# Substitutions in a nanobody designed against a MaoC family dehydratase

The target was a MaoC family dehydratase from Natronorubrum halophilum.

Target sequence: MSTHSQRRGDRYFEDVELGEERTVTDARTITEADIVNYAGVSGDFGDIHVSEEAAKNTAFGRRIAPGNMVHAIAETIGINWAVEAFSYGHDTIRFVNPVFIGDTITVHTEVTDVAEYNEEFGRIVNTYTVTNQRDETVLVDDHILLVKRRTANE

Starting nanobody, numbered sequentially: QVQLVESGGGLVQAGGSLRLSCAASGNIRSINAIGWYRQTPGSQRELVATILSTDGKWAGNTNYVDSVKGRFTISGDNAKNTVYLQMSSLKPEDTAVYYCNLASVDGTTSEFYQYWGQGTQVTVSS

The predicted pose of the binder on its target:
Amino acid sequence: MSTHSQRRGDRYFEDVELGEERTVTDARTITEADIVNYAGVSGDFGDIHVSEEAAKNTAFGRRIAPGNMVHAIAETIGINWAVEAFSYGHDTIRFVNPVFIGDTITVHTEVTDVAEYNEEFGRIVNTYTVTNQRDETVLVDDHILLVKRRTANE
Amino acid sequence: QVQLVESGGGLVQAGGSLRLSCAASGNIRSINAIGWYRQTPGSQRELVATILSTDGKWAGNTNYVDSVKGRFTISGDNAKNTVYLQMSSLKPEDTAVYYCNLASVDGTTSEFYQYWGQGTQVTVSS
């Protein structure tokens, strides 16, 4: 059991390399409970997500997970913790295929940009590519992080 | 604004083939599925076949009602933003008005939209 999620890595901005990648295979199965709990927190009670009878009458044929819910879950799986890093934002989030209850996602992370930002932080982009158990891409996210520089500790 | 234009219906003898087309235009966003439905007078519309959008392309999972499995094939042509229903081994009971439906969900807001074509008649003579 992890008692604290901060500082899982010893890395500073200078330790991050363009093109480095990581995959968490079969990381999480999306459940009905996830969707219901997300509805309770977010207020998203859209029929396509919470009503099986409504969803089965659509071309989707079944309930689908909210895009933002899948995004939030995948980002948590895909991010690598450094000594200190802040999520600055996202350039692109694309929802490219539905996610159904029972789908299991795999999250692939690649560092696609590394750039100077200021004296305290550097800027990286993590591109997350999320696939299901059928090897279909469901989501792509360009996540911008500000990562503490080693020199800022001086 | 999304528009769906169906074509390819007509009269055909039993055992014959037709290909229906559903050309989509307008701003199609986020998560999408296209379905072909059919309807006979006095009955509810019946879902016949579906295809999911995968990475913005009509090449995702397909599904069929049992009565048409092995005879109908749904497919997409992304260059034309068009979905096809290839109907083979047609039977008189396939006679119906065929409708194209686009189901679209905004991945962020969860707003759900459905769009319908005007329908194309398929008549299968014995």

All structures and outcomes here were computed, and no binder was made or assayed.

1. V105->Y replaced a CDR3 valine that rested against target F60 and I64. The modelled interface improved greatly, and this mutant became the parent sequence. Tyrosine kept both contacts, lay against target H49, and formed hydrogen bonds with H49 and the target G67 backbone. Its ring probably covered the hydrophobic patch while carrying a hydroxyl to polar partners beyond valine's reach.

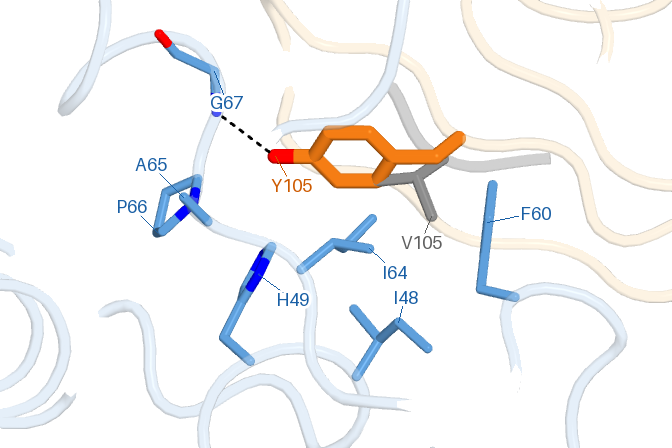
V105->Y, with the old side chain in gray, the new one in orange, and target residues including H49, F60, I64 and G67 in blue. Only one of the repeated predictions is pictured each time, with dashes for its possible hydrogen bonds; the description keeps to bonds found in a majority of the models.

2. L52->I in CDR2 was combined with G107->R and T108->D in CDR3. L52 had contacted target F60, P98 and F100, G107 had grazed target G67, N68 and F95, and the T108 backbone had hydrogen-bonded to target N68. The set was predicted to be severely damaging and was dropped. No reliable binding pose emerged. Arginine may have lacked room at the glycine site, but its effect was not isolated.

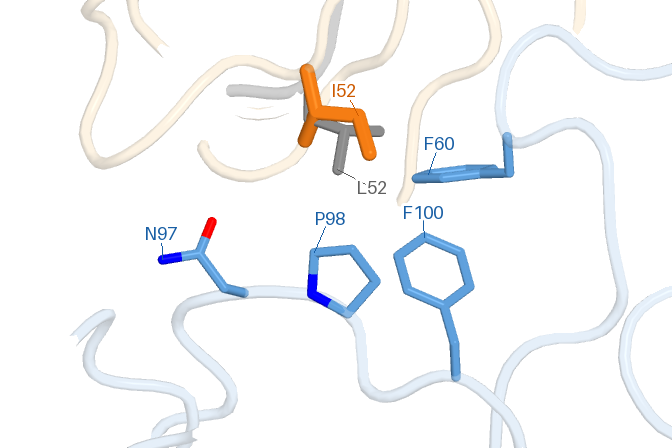
L52->I beside target F60, N97, P98 and F100.

3. N101->Y, Y105->S and Q114->L altered CDR3, where N101 had skimmed target A59, Y105 had spanned target H49, F60, I64 and G67, and Q114 had leaned on target T58. The modelled interface deteriorated sharply, so the parent sequence stood. The mutant could not be placed with confidence, and loss of the tyrosine ring was one plausible contributor.

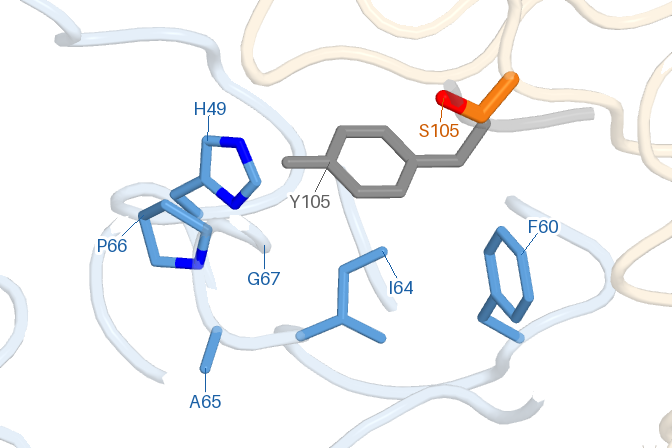
Y105->S, superimposed on the parent pose, with target H49, F60, I64 and G67.

4. T54->I in CDR2 accompanied T108->E and Q114->E in CDR3. T54 had hydrogen-bonded to target N97 and the T108 backbone to target N68, while Q114 had contacted target T58. Predicted to be advantageous, all three were carried forward. I54 packed against target N97 and E136, E108 kept the backbone bond and reached target F95, and E114 largely withdrew from T58. Binder D55 also gained hydrogen bonds to N97. These gains probably outweighed the losses, although no single substitution could be credited.

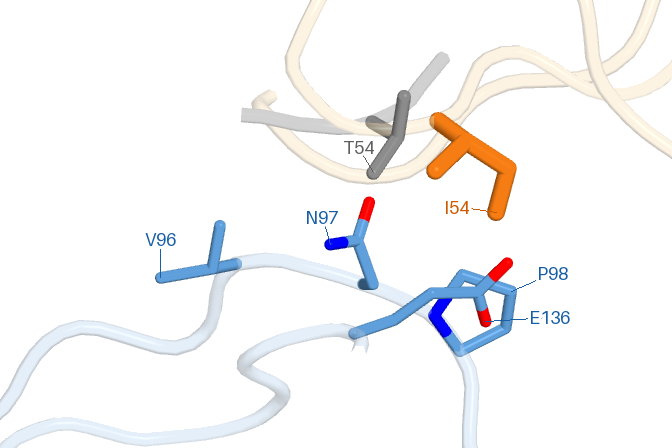
T54->I among target V96, N97, P98 and E136.

5. I28->F and I34->M in CDR1 were joined by S53->Q in CDR2. I28 had made no persistent target contact, I34 had only brushed target A59, and S53 had lain at the edge of target N97 and P98. The modelled interface improved, making this the new parent sequence. Contacts at all three positions were essentially unchanged and did not explain the gain.

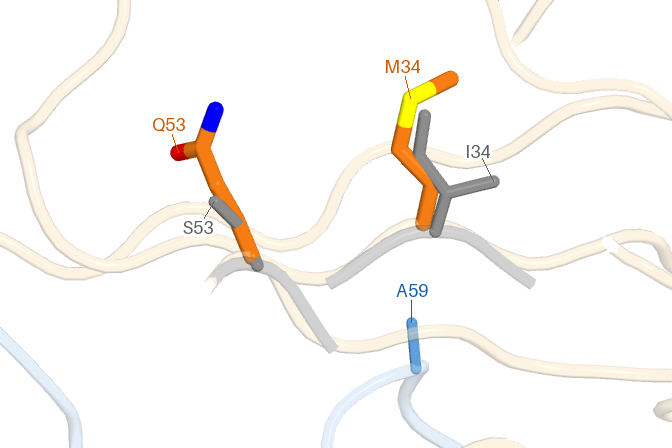
S53->Q and I34->M, shown with target A59.

6. N32->M in CDR1 was paired with A103->R and Y105->N in CDR3. All three original residues had touched target F60, N32 only faintly, and Y105 had also engaged target H49, I64 and G67. This mutant was predicted to be highly damaging and was set aside. It had no dependable pose. A bulky, charged arginine beside F60 and the missing tyrosine could each have contributed.

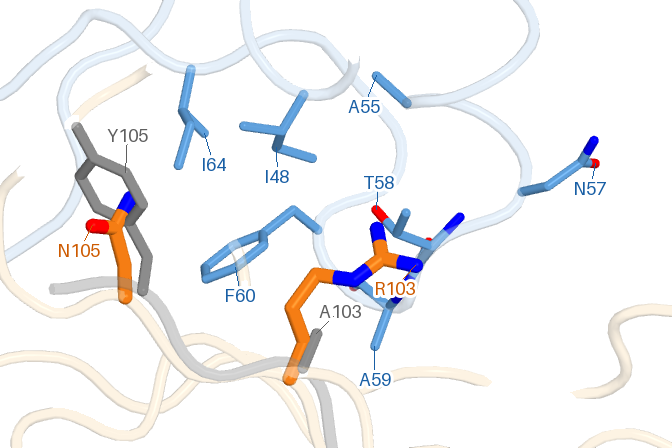
Y105->N and A103->R, superimposed on the parent pose, near target T58, A59, F60 and I64.

7. G35->N, I54->G and Y105->F affected all three CDRs. G35 had grazed target A59, I54 had contacted target N97 and E136, and Y105 had hydrogen-bonded to target H49 and G67 alongside its packing. A large deterioration of the modelled interface left the parent sequence in place. No convincing pose was found. Phenylalanine lacks the bonding hydroxyl, but removing a side chain at 54 or adding one at 35 might have mattered as much.

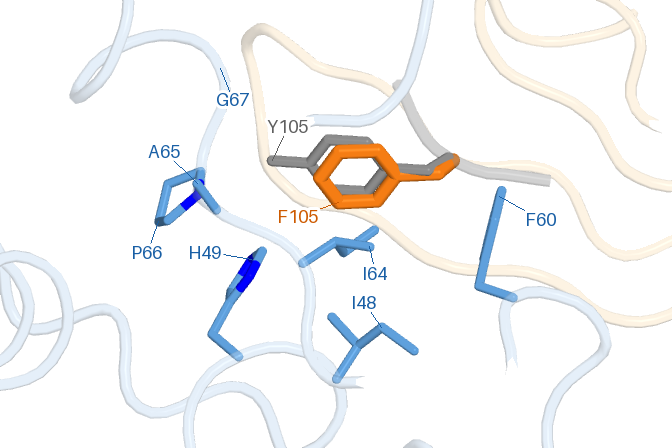
Y105->F with target I48, H49, F60, I64 and G67.

8. Y105->N alone replaced the tyrosine that engaged target H49, F60, I64 and G67. The substitution was predicted to be strongly damaging and was not kept. Asparagine retained only the I64 contact. It was probably too short to reproduce the hydrogen bonds and too polar to suit F60.

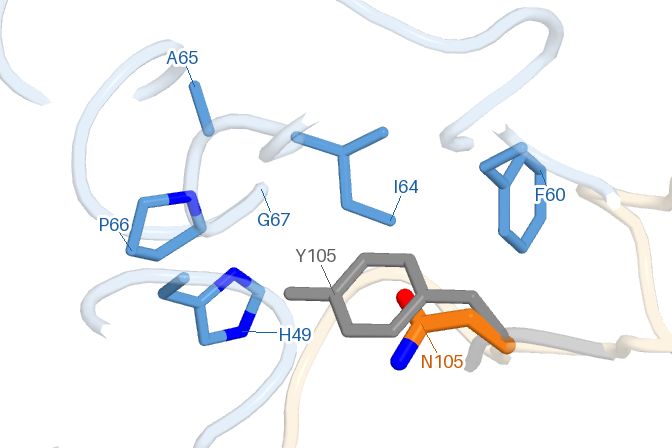
Y105->N with target H49, F60, I64 and G67.

9. Q53->K placed a positive charge at a CDR2 position that had lightly touched target N97 and P98. It was predicted to be tolerated, with no clear change, and the parent sequence was retained. Lysine merely brushed N97, suggesting that this side chain contributed little directly.

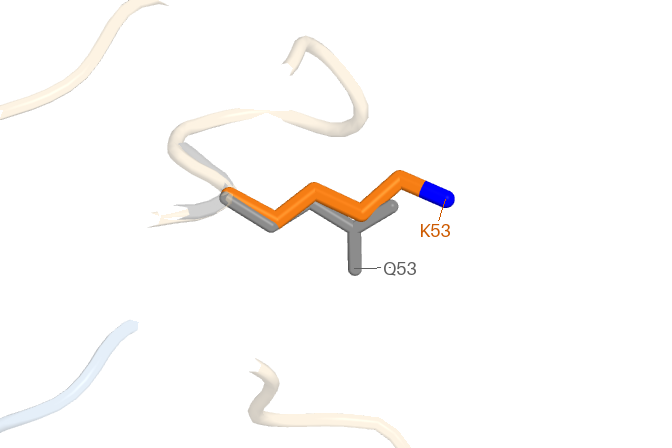
Q53->K, with no target residue near enough to be drawn.

10. M34->Y in CDR1 came with A103->S and G107->S in CDR3. A103 had sat against target F60, whereas M34 had just reached target A59, and G107 target G67, N68 and F95. The modelled interface deteriorated markedly, and the mutant was discarded. S103 kept F60 and hydrogen-bonded to the A59 backbone, S107 packed against F95, and Y34 stayed peripheral. Elsewhere, binder L52 lost target F100, I54 exchanged target E136 for V96, and the D55 backbone lost its bond to target N97. This disturbance of CDR2 may have outweighed the local gains.

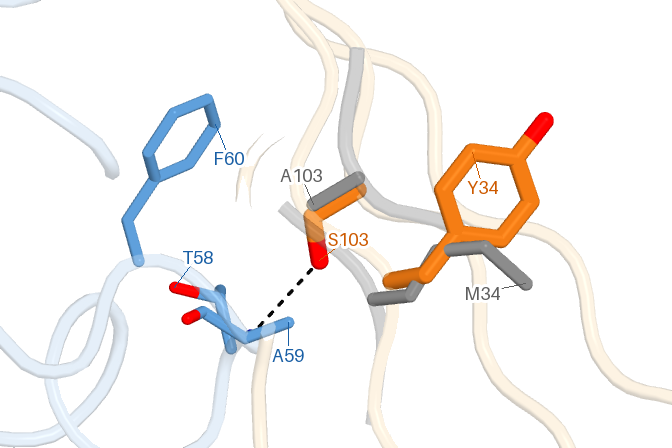
A103->S and M34->Y near target T58, A59 and F60.

11. T50->I in CDR2 was combined with G107->H and F112->M in CDR3. T50 had rested on target A59, G107 had skimmed target G67, N68 and F95, and F112 had contacted target I48, T58 and F60. Together they were predicted to be very damaging, and none was adopted. The binding pose was uncertain. Crowding at position 50 or 107 was a possible cause.

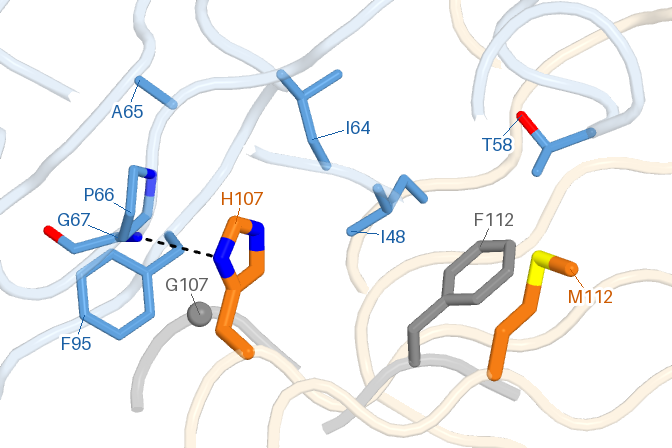
F112->M and G107->H with target I48, T58, G67 and F95.

12. D55->L replaced the CDR2 aspartate whose side chain and backbone had both hydrogen-bonded to target N97. The modelled interface deteriorated substantially, so aspartate stayed. L55 and binder I31 now packed against target V96, and binder L52 against target P98, but the N97 bonds were gone. Extra hydrophobic contact apparently could not replace that polar anchor.

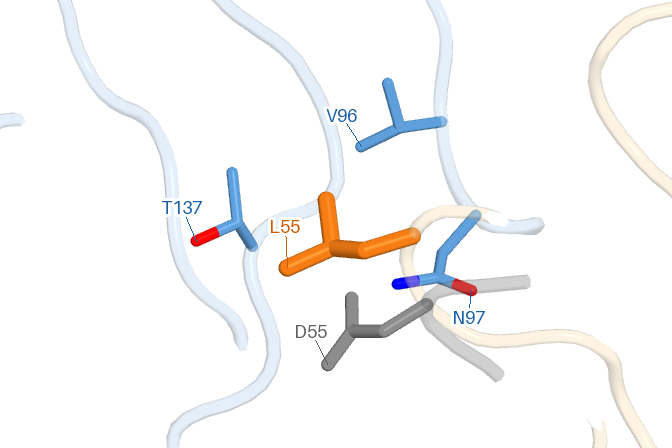
D55->L beside target V96, N97 and T137.

13. T50->Q lengthened the CDR2 side chain that lay against target A59. It was predicted to be severely damaging, and the parent sequence was unchanged. No reliable pose was available to show why, but glutamine may have been too long for the space against A59.

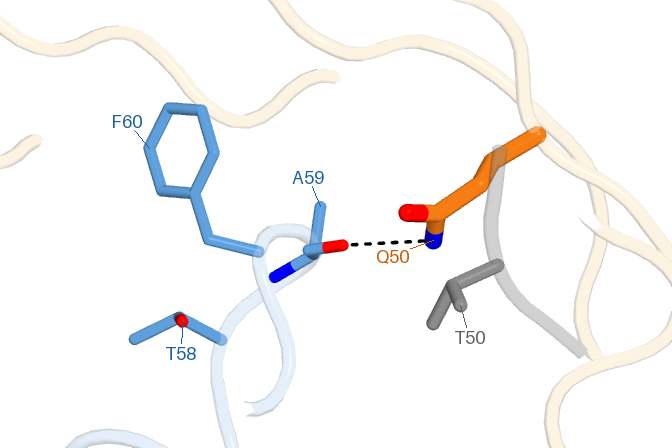
T50->Q beside target T58, A59 and F60.

14. I31->L and M34->I in CDR1 accompanied I54->V in CDR2. I31 had contacted target F60, F95, N97 and P98, M34 had grazed target A59, and I54 had touched target N97 and E136. The modelled interface deteriorated, and the set was rejected. L31 traded F60 for target V96, V54 lost E136, and I34 remained marginal. Binder Y105 gained target I48, but hydrogen bonds from binder S30 to the F95 backbone and from binder D55 to N97 disappeared. Even conservative shape changes seemed able to unsettle neighbouring polar contacts.

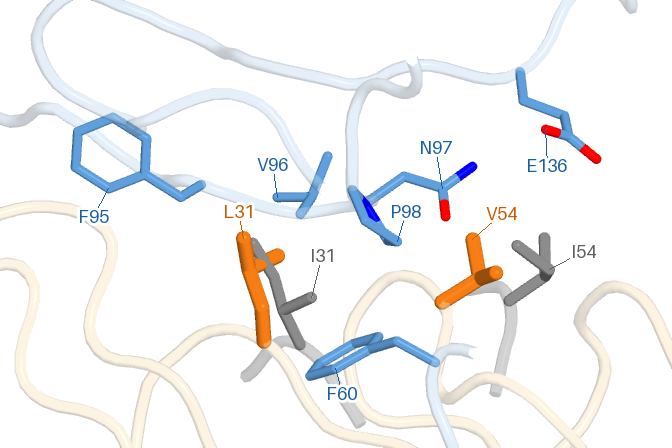
I31->L and I54->V with target F60, F95, V96, N97, P98 and E136.

15. Y105->V restored the starting residue where tyrosine had engaged target H49, F60, I64 and G67. The reversion was predicted to be damaging and was not retained. Valine held F60 and I64 but lost H49 and G67. Binder G107 gained a backbone hydrogen bond with G67 and binder S110 packed against H49, which apparently compensated only in part.

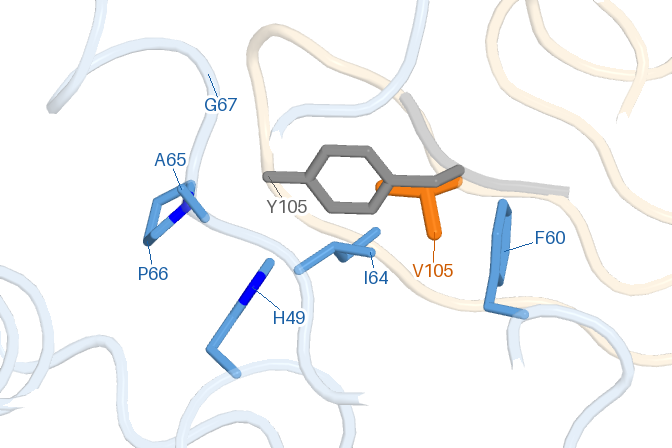
Y105->V with target H49, F60, I64 and G67.

16. Q53->E and I54->V in CDR2 were made together with Y105->V. Q53 had brushed target N97 and P98, I54 had contacted target N97 and E136, and Y105 had spanned target H49, F60, I64 and G67. The modelled interface deteriorated greatly, and the parent sequence stood. E53 remained peripheral, V54 kept only E136, and V105 touched target I48, F60 and I64, while binder G107 and S110 gained the same contacts as in mutant 15. The larger loss suggested an added cost from one or both CDR2 substitutions.

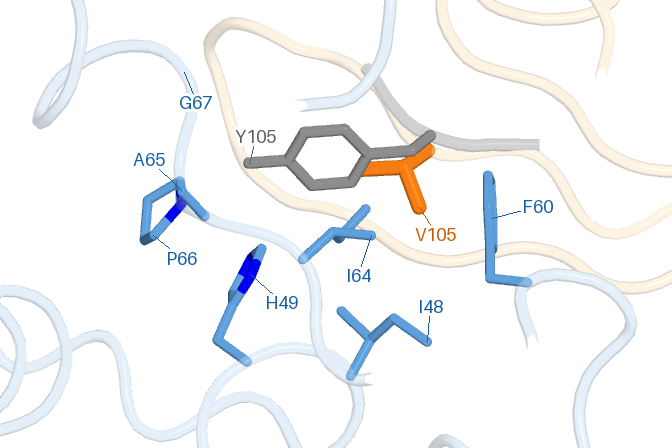
Y105->V with target I48, H49, F60, I64 and G67.

17. F112->L shrank the CDR3 residue that packed against target I48, T58 and F60. The modelled interface was about as good as before, and phenylalanine was kept. Leucine lost T58 but preserved I48 and F60, so hydrophobic contact probably mattered more here than aromaticity.

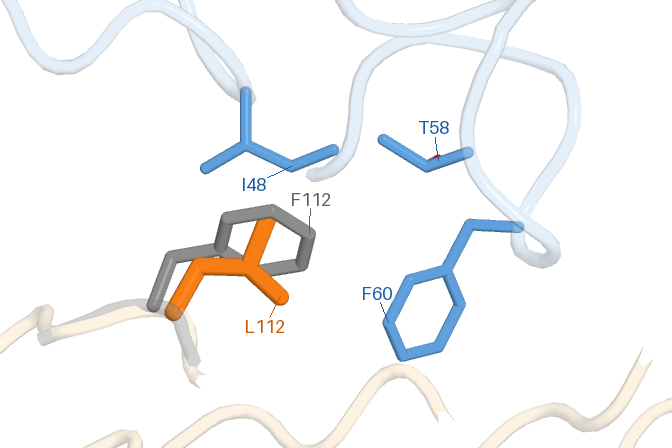
F112->L beside target I48, T58 and F60.

The best design overall was mutant 5, whose modelled interface was confidently placed and greatly improved over the start. It carried I28->F, I34->M, S53->Q, T54->I, V105->Y, T108->E and Q114->E.

Final sequence: QVQLVESGGGLVQAGGSLRLSCAASGNFRSINAMGWYRQTPGSQRELVATILQIDGKWAGNTNYVDSVKGRFTISGDNAKNTVYLQMSSLKPEDTAVYYCNLASYDGETSEFYEYWGQGTQVTVSS

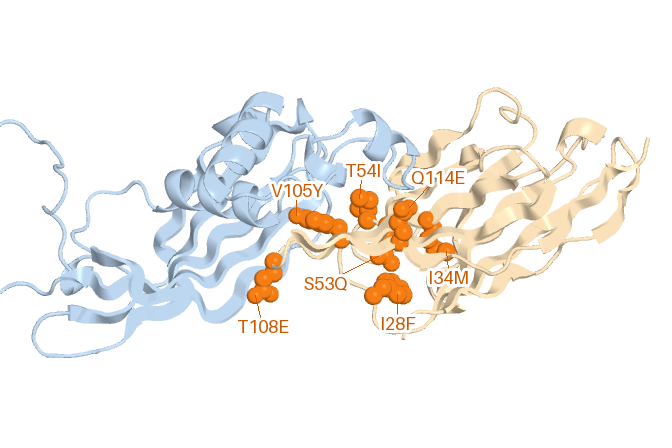
The final complex, with the target in pale blue, the binder in pale orange, and side chains that differ from the start as orange spheres.

The predictions favored a hydrophobic enclosure around target F60, formed by binder I31, A33, L52, A103, Y105 and F112, with leucine also acceptable at 112. The clearest preference was for tyrosine at 105, which combined that packing with hydrogen bonds to target H49 and G67. Single substitutions also supported aspartate at 55, bonding to target N97, and a compact threonine at 50, against target A59. Binder I54 and E108 added packing but were favored only as part of a group. Hydrogen bonds from binder S30 to target F95, Y37 to target N57 and A59, and S110 to target D44 and H49 completed the modelled interface, although those binder positions were never varied.

The predictions disfavored smaller residues at 105, a hydrophobic replacement at 55 and a longer side chain at 50. Enlarging binder A103 or G107 also appeared risky, but that evidence came only from combined substitutions.